The target is a tetratrico peptide repeat group 5 domain-containing protein from Actinomycetes.

Target sequence: MHKDGIWLEAITLFQAIREGNQPAARRLLDSTAHRDEVFEGLLSMLGIFLRGQQAAELDHFISAAHRAGPPPPFGARPYFPPLG

Starting minibinder: MTKEERAKEALTEISEIVEKEADAARRKLKELDENEELGEEEIEELKDAVIGGVVEVLFWAMKKIKKVKKEAKND

Structure prediction before any mutation:
């Protein structure tokens, strides 16, 4: 299976999980010829999804940081109290 | 604590749980690939259990994320 096909299976698995469709997820895992690679694709996609949830809130916080002044250079996340 | 702050904290906790379990699974799968004591069938069964366990955590996580977001919007 081509690399794009593995990614499509990972998307399908992710969507089954989002929908709570345990039988569809089990069927895909049982039927795929590339289980380990599909699982790695799932984990990569999940990392992007979870960062997207946090990034939306982080972007809001960073916008407030721009109004307050330059953020400190530490880490990937600003250290601000919430703006009221 | 505001509803937004509670939701943010909950999403962070869910993300941390998922990432911890994913990292543990990656390590276990690598150990199984390097195992020379078990047969191929036994290794595949253990890998299936590791993968299945993480998928169950992901079902839990998706449910929790939806609930956290719904509660933040409904109040």
């Amino acid at each position: 299976m081509h690399k794009d096909g593995i990614w499509l299976e990972a998307i399908t698995l992710f969507q089954a999980i989002r929908e709570g469709n345990q039988p569809a997820a089990r069927r895909l895992l049982d039927s795929t010829a590339h289980r380990d690679e599909v699982f790695e694709g799932l984990l990569s996609m999940l990392g992007i999804f979870l960062r997207g949830q946090q990034a939306a809130e982080l972007d809001h916080f960073i916008s407030a940081a721009h109004r307050a002044g330059p953020p400190p250079p530490f880490g990937a996340r600003p250290y601000f109290p919430p703006l009221g | 604590m505001t509803k937004e702050e509670r939701a943010k904290e909950a999403l962070t906790e869910i993300s941390e749980i998922v990432e911890k379990e994913a990292d543990a699974a990656r390590r276990k799968l690598k150990e199984l690939d390097e195992n020379e004591e078990l047969g191929e069938e036994e290794i595949e069964e253990l890998k299936d259990a590791v993968i299945g366990g993480v998928v169950e955590v992901l079902f839990w996580a998706m449910k929790k994320i939806k609930k956290v977001k719904k509660e933040a919007k409904n109040d």

All structures and binding effects here are computed, not measured, and may be mistaken.

Problem: What happens when the binder takes E to A at position 5, F to M at 59 and M to K at 62?

Solution: The variant is predicted to bind much worse, with no reliable placement. Binder E5 had no lasting contact, but F59 lay against target I17, G20, N21, Q22 and A25, and M62 against F14, I17, R18 and F49. Losing a ring and putting charge among greasy residues could both hurt.

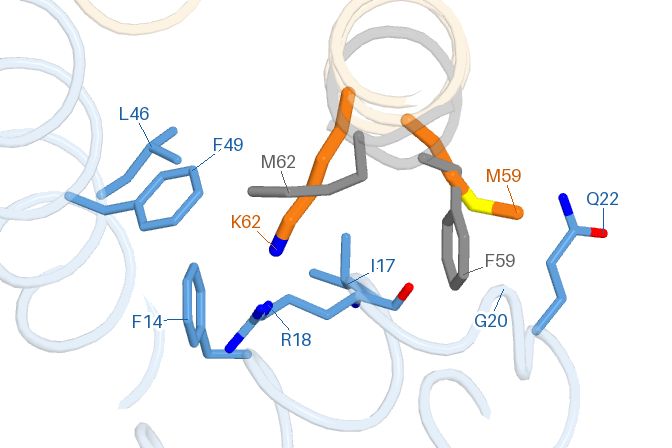
F to M at 59 and M to K at 62, overlaid on the earlier pose near target F14, I17 and Q22, with old side chains gray, new ones orange and the target blue. Dashes in these pictures mark polar contacts in a single prediction; the text counts only contacts that most of the models share.

Problem: What about I to W at position 51 and K to G at 69?

Solution: Predicted binding is far worse, and the pose uncertain. Binder I51 nestled against target L29, R35 and F39, where tryptophan may not fit. K69 only grazed target Q53, though glycine could weaken the second helix.

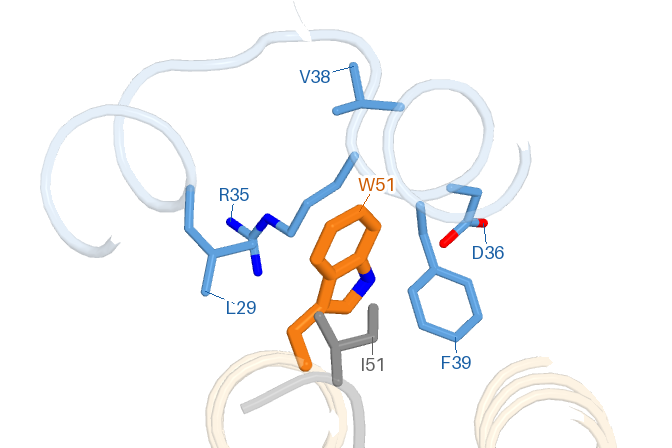
I to W at 51, near target L29, R35 and F39.

Problem: How do L to D at position 11, V to Y at 54 and V to F at 55 fare?

Solution: They are predicted to bind much worse, without a dependable pose. The binder's valines met target F39 and I17, and rings may crowd those spots. Aspartate also brings like charge near target E57, which L11 brushed.

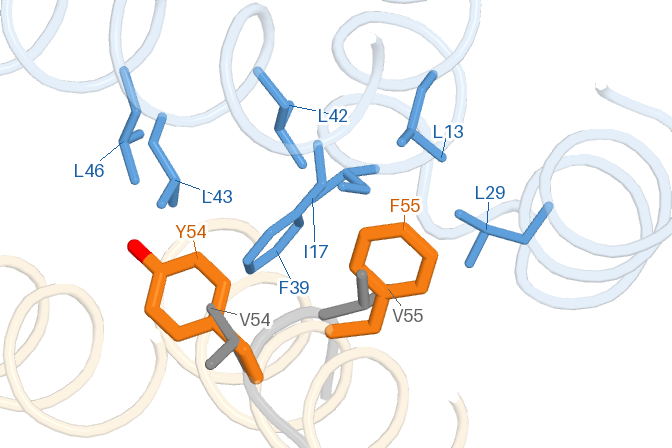
V to Y at 54 and V to F at 55, overlaid on the earlier pose near target I17 and F39.

Problem: What follows from L to F at position 29 and I to V at 51?

Solution: Predicted binding is about the same, so the starting design remains the incumbent, the best so far. Binder F29 keeps target F39 and adds D36, while V51 retains isoleucine's partners. Both swaps preserve hydrophobic character, which may explain the tolerance.

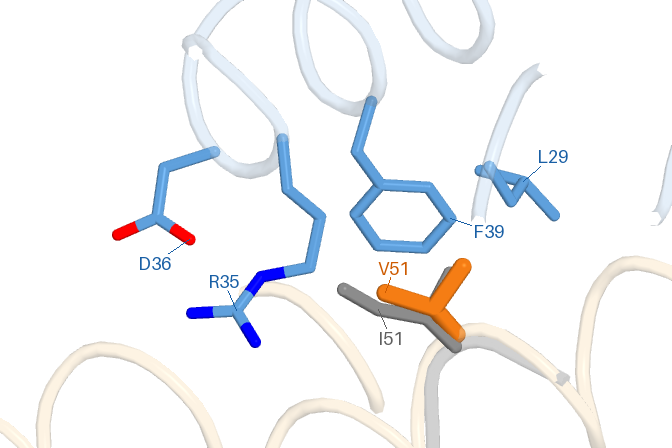
I to V at 51, beside target L29, R35 and F39.

Problem: What do A to L at position 22 and I to L at 51 do?

Solution: This pair is predicted to bind far worse, and cannot be placed reliably. Binder A22 sat against target L43, perhaps too closely to admit leucine. At 51, leucine branches differently from isoleucine and valine, which might also matter.

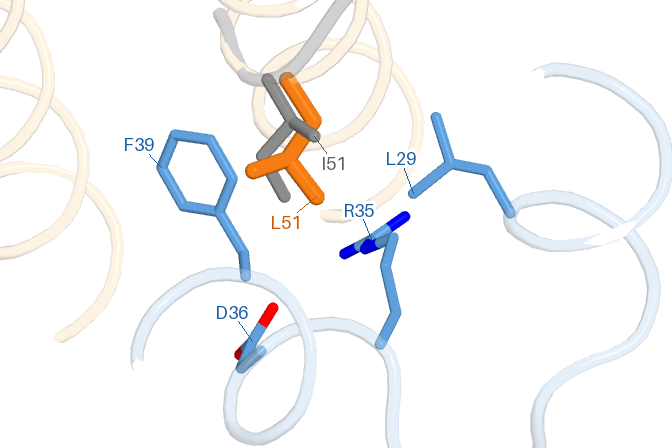
I to L at 51, overlaid on the earlier pose near target L29, R35 and F39.

Problem: How does the binder respond to E to R at position 44 and F to W at 59?

Solution: It is expected to bind much worse, with no trustworthy pose. Binder E44 formed a salt bridge with target R35, which arginine would repel. Tryptophan may also overfill the site by target G20.

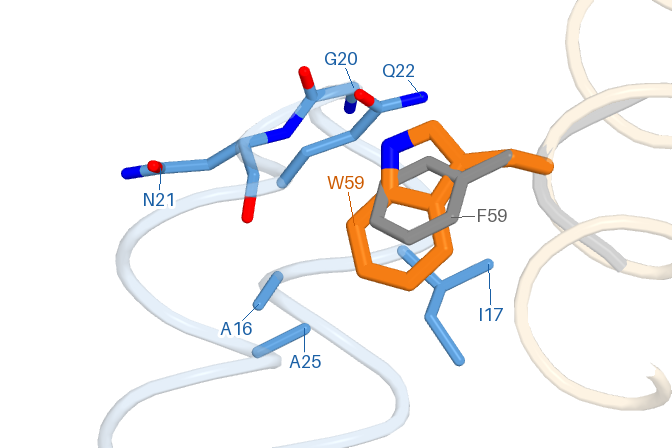
F to W at 59, overlaid on the earlier pose near target I17, G20 and Q22.

Problem: What comes of T to V at position 12, K to N at 47 and K to E at 69?

Solution: The prediction is far worse binding. Binder 12 and 69 lose faint contacts with target Q54 and Q53. N47 merely skims target R35, and the vanished salt bridge to D36 may outweigh relief from nearby like charges.

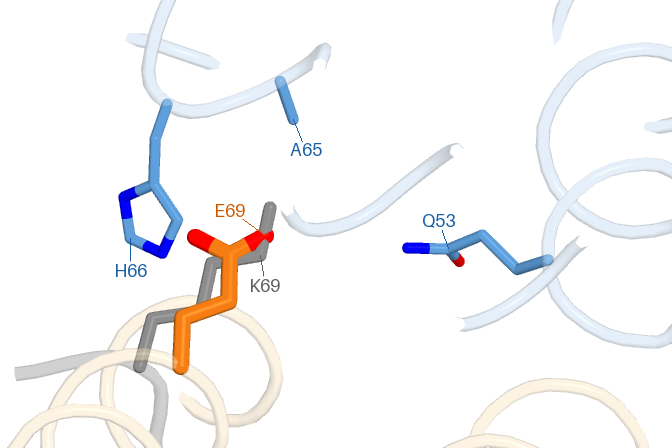
K to E at 69, near target Q53, A65 and H66.

Problem: What if A to L at position 22 accompanies I to K at 65?

Solution: The variant is predicted to bind much worse and has no credible pose. Crowding at target L43 is again plausible, but lysine also brings charge where binder I65 lightly met target F49, L50 and Q53.

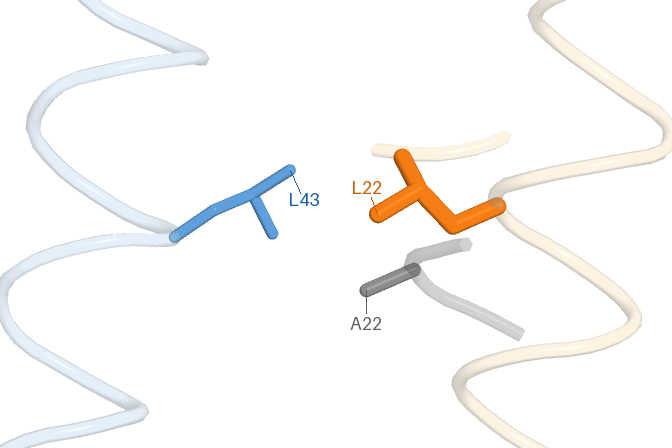
A to L at 22, overlaid on the earlier pose beside target L43.

Problem: Where do E to Q at position 44 and K to T at 69 lead?

Solution: To worse predicted binding. Neutral binder Q44 gives up the salt bridge to target R35 and only brushes D36, while T69 loses target Q53. The missing charge pair is a likely cost.

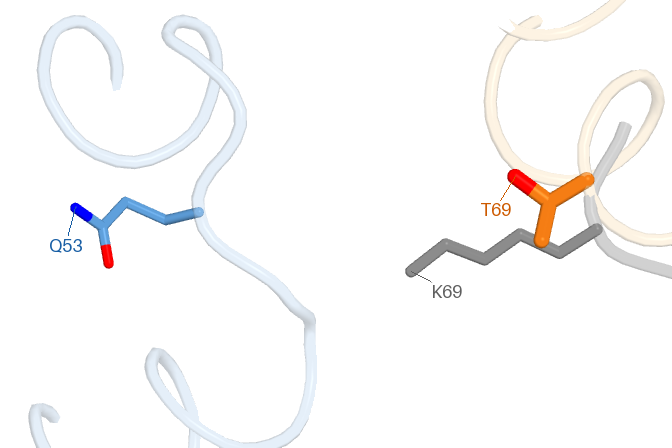
K to T at 69, near target Q53.

Problem: What is the effect of A to E at position 22 and M to D at 62?

Solution: The binder is predicted to bind far worse. Its E22 still meets target L43, setting charge against a hydrophobic side chain. D62 gains a salt bridge with target R18 but abandons F14, I17 and F49, apparently a poor trade.

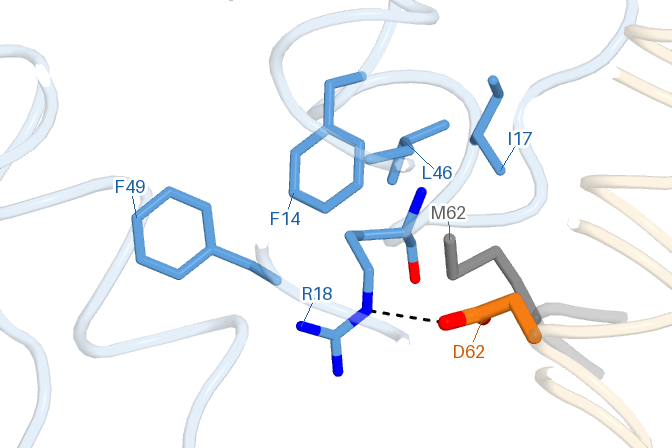
M to D at 62, among target F14, I17, R18 and F49.

Problem: How about I to V at position 14 and K to R at 28?

Solution: Predicted binding hardly changes, and the incumbent stays. Neither binder position holds a steady target contact before or after these conservative swaps.

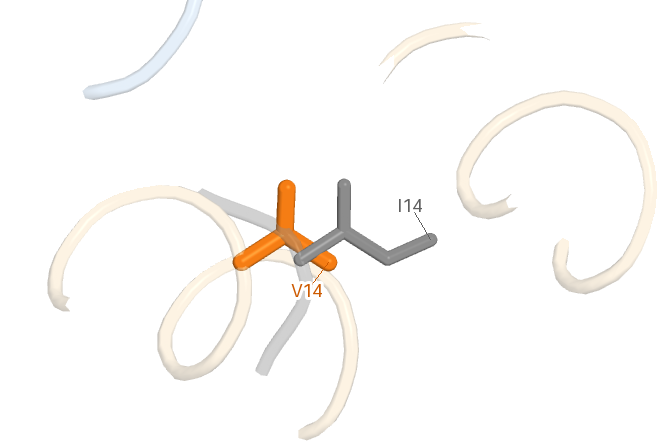
I to V at 14, with no target residue close enough to draw.

Problem: What results from K to W at position 8, E to F at 19 and A to S at 22?

Solution: This variant is predicted to bind better and becomes the incumbent. Binder 8 and 19 previously had no lasting contacts. Now W8 rests on target E57 and L58, F19 lies against G47, L50 and R51, and small S22 keeps L43. The rings probably help by covering more surface, though no swap is isolated.

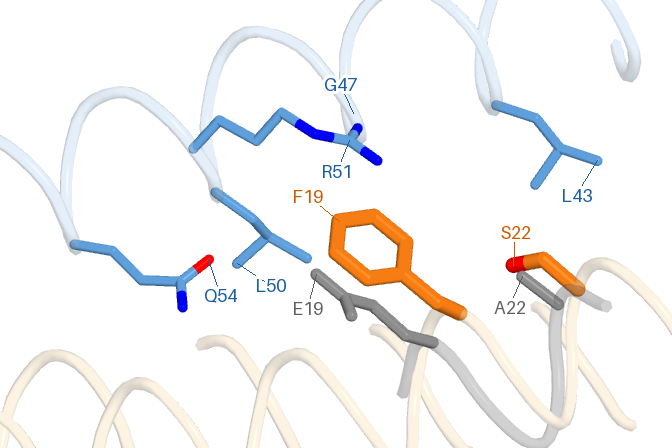
E to F at 19 and A to S at 22, near target L43, G47, L50 and R51.

Problem: On this incumbent, what do W to F at position 8 and I to M at 65 bring?

Solution: The variant is predicted to bind about as well and is not kept. Binder F8 retains target L58 and trades E57 for Q54, while A7 picks up E57. M65 settles more fully against target F49 and L50. Either ring seems to serve at 8.

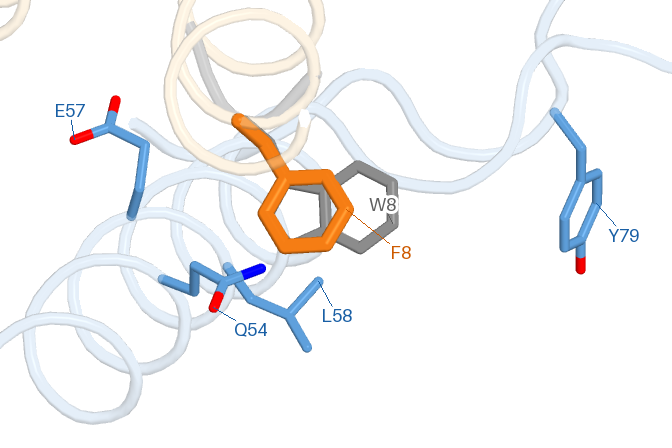
W to F at 8, near target Q54, E57 and L58.

Problem: What happens with K to H at position 47 and F to M at 59?

Solution: Much worse binding is predicted, with no reliable pose. Mostly uncharged histidine is a poor substitute in the salt bridge to target D36, and methionine lacks the flat face that covered target G20 and its neighbours.

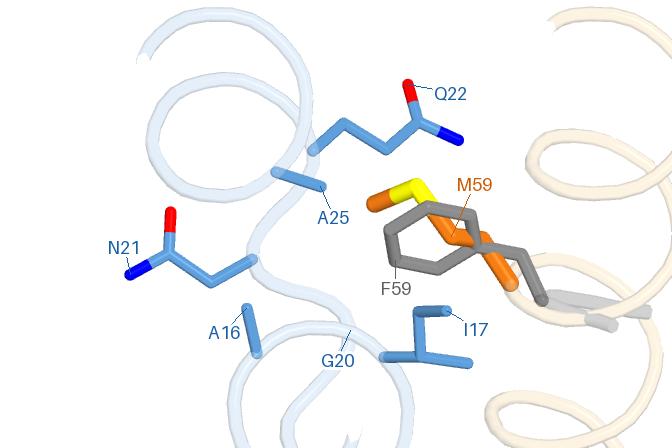
F to M at 59, overlaid on the earlier pose near target I17, G20 and Q22.

Problem: And L to R at position 11 with F to M at 59?

Solution: This combination is predicted to bind far worse. The pose shifts, and binder R11 grazes target Q53 where leucine leaned on E57. M59 keeps only target I17 and Q22, and binder K66 loses its hydrogen bond to the target's R18 backbone. The ring at 59 looks important, although it is never swapped alone.

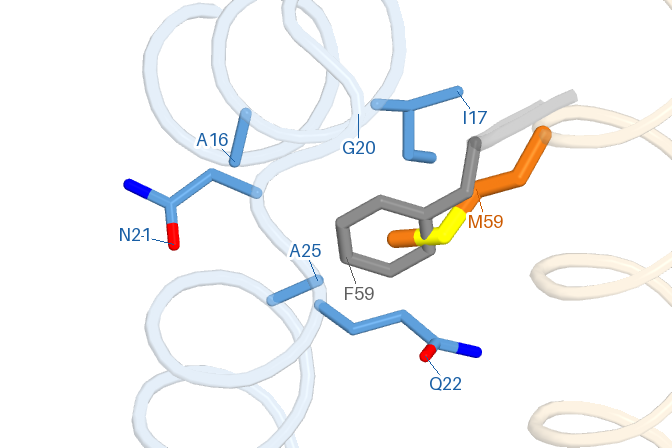
F to M at 59, beside target I17, G20 and Q22.

Problem: What do E to A at position 9 and L to A at 58 produce?

Solution: A variant predicted to bind better, which becomes the incumbent. Binder 9 has no steady contact either way. A58 keeps target I17 and L46 but loses L42, and binder V18 loses L46. These contacts do not explain the gain, though alanine generally suits helices.

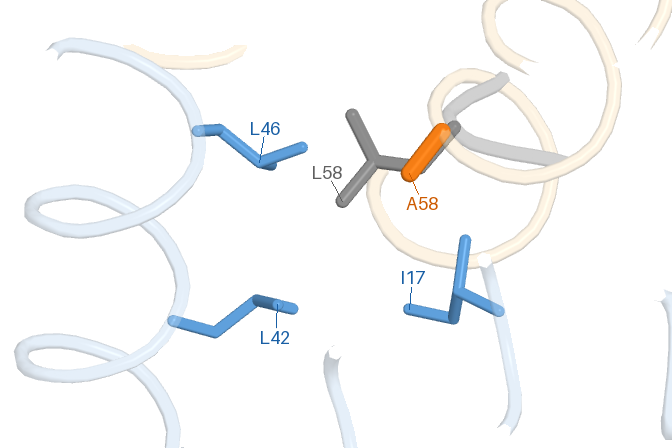
L to A at 58, near target I17, L42 and L46.

That variant is the best overall, carrying W8, A9, F19, S22 and A58, with a confidently modelled interface and better predicted binding than the start.

Final sequence: MTKEERAWAALTEISEIVFKESDAARRKLKELDENEELGEEEIEELKDAVIGGVVEVAFWAMKKIKKVKKEAKND

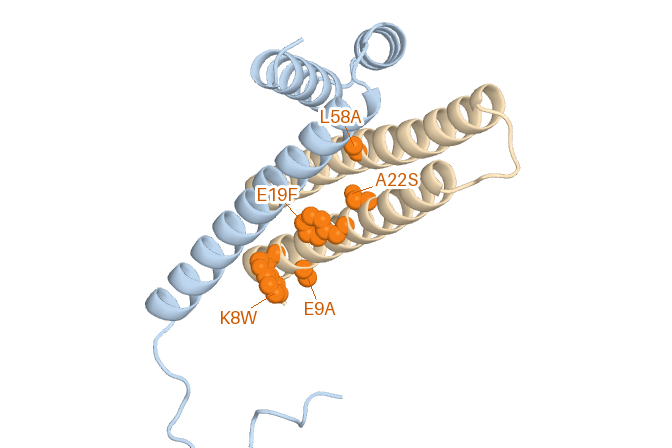
The final complex, with the target pale blue, the binder pale orange and side chains changed from the start as orange spheres.

For this target, the predictions favor two helices with closely fitted hydrophobic contacts. On the binder's first helix, they favor a ring at 8 by target L58, phenylalanine at 19 by L50, and alanine or serine at 22 against L43. On the second, they favor isoleucine or valine at 51 and valine at 54 by target F39, valine at 55 and alanine at 58 by I17, phenylalanine at 59 over G20, and methionine at 62 by F14 and F49.

They also favor keeping binder E44 and K47 paired with target R35 and D36. Bulk at binder 22, 51, 54 or 55, charge at 22 or 62, and replacing F59 appear only in variants with worse predicted binding and seem best avoided, though swaps made together leave individual blame uncertain.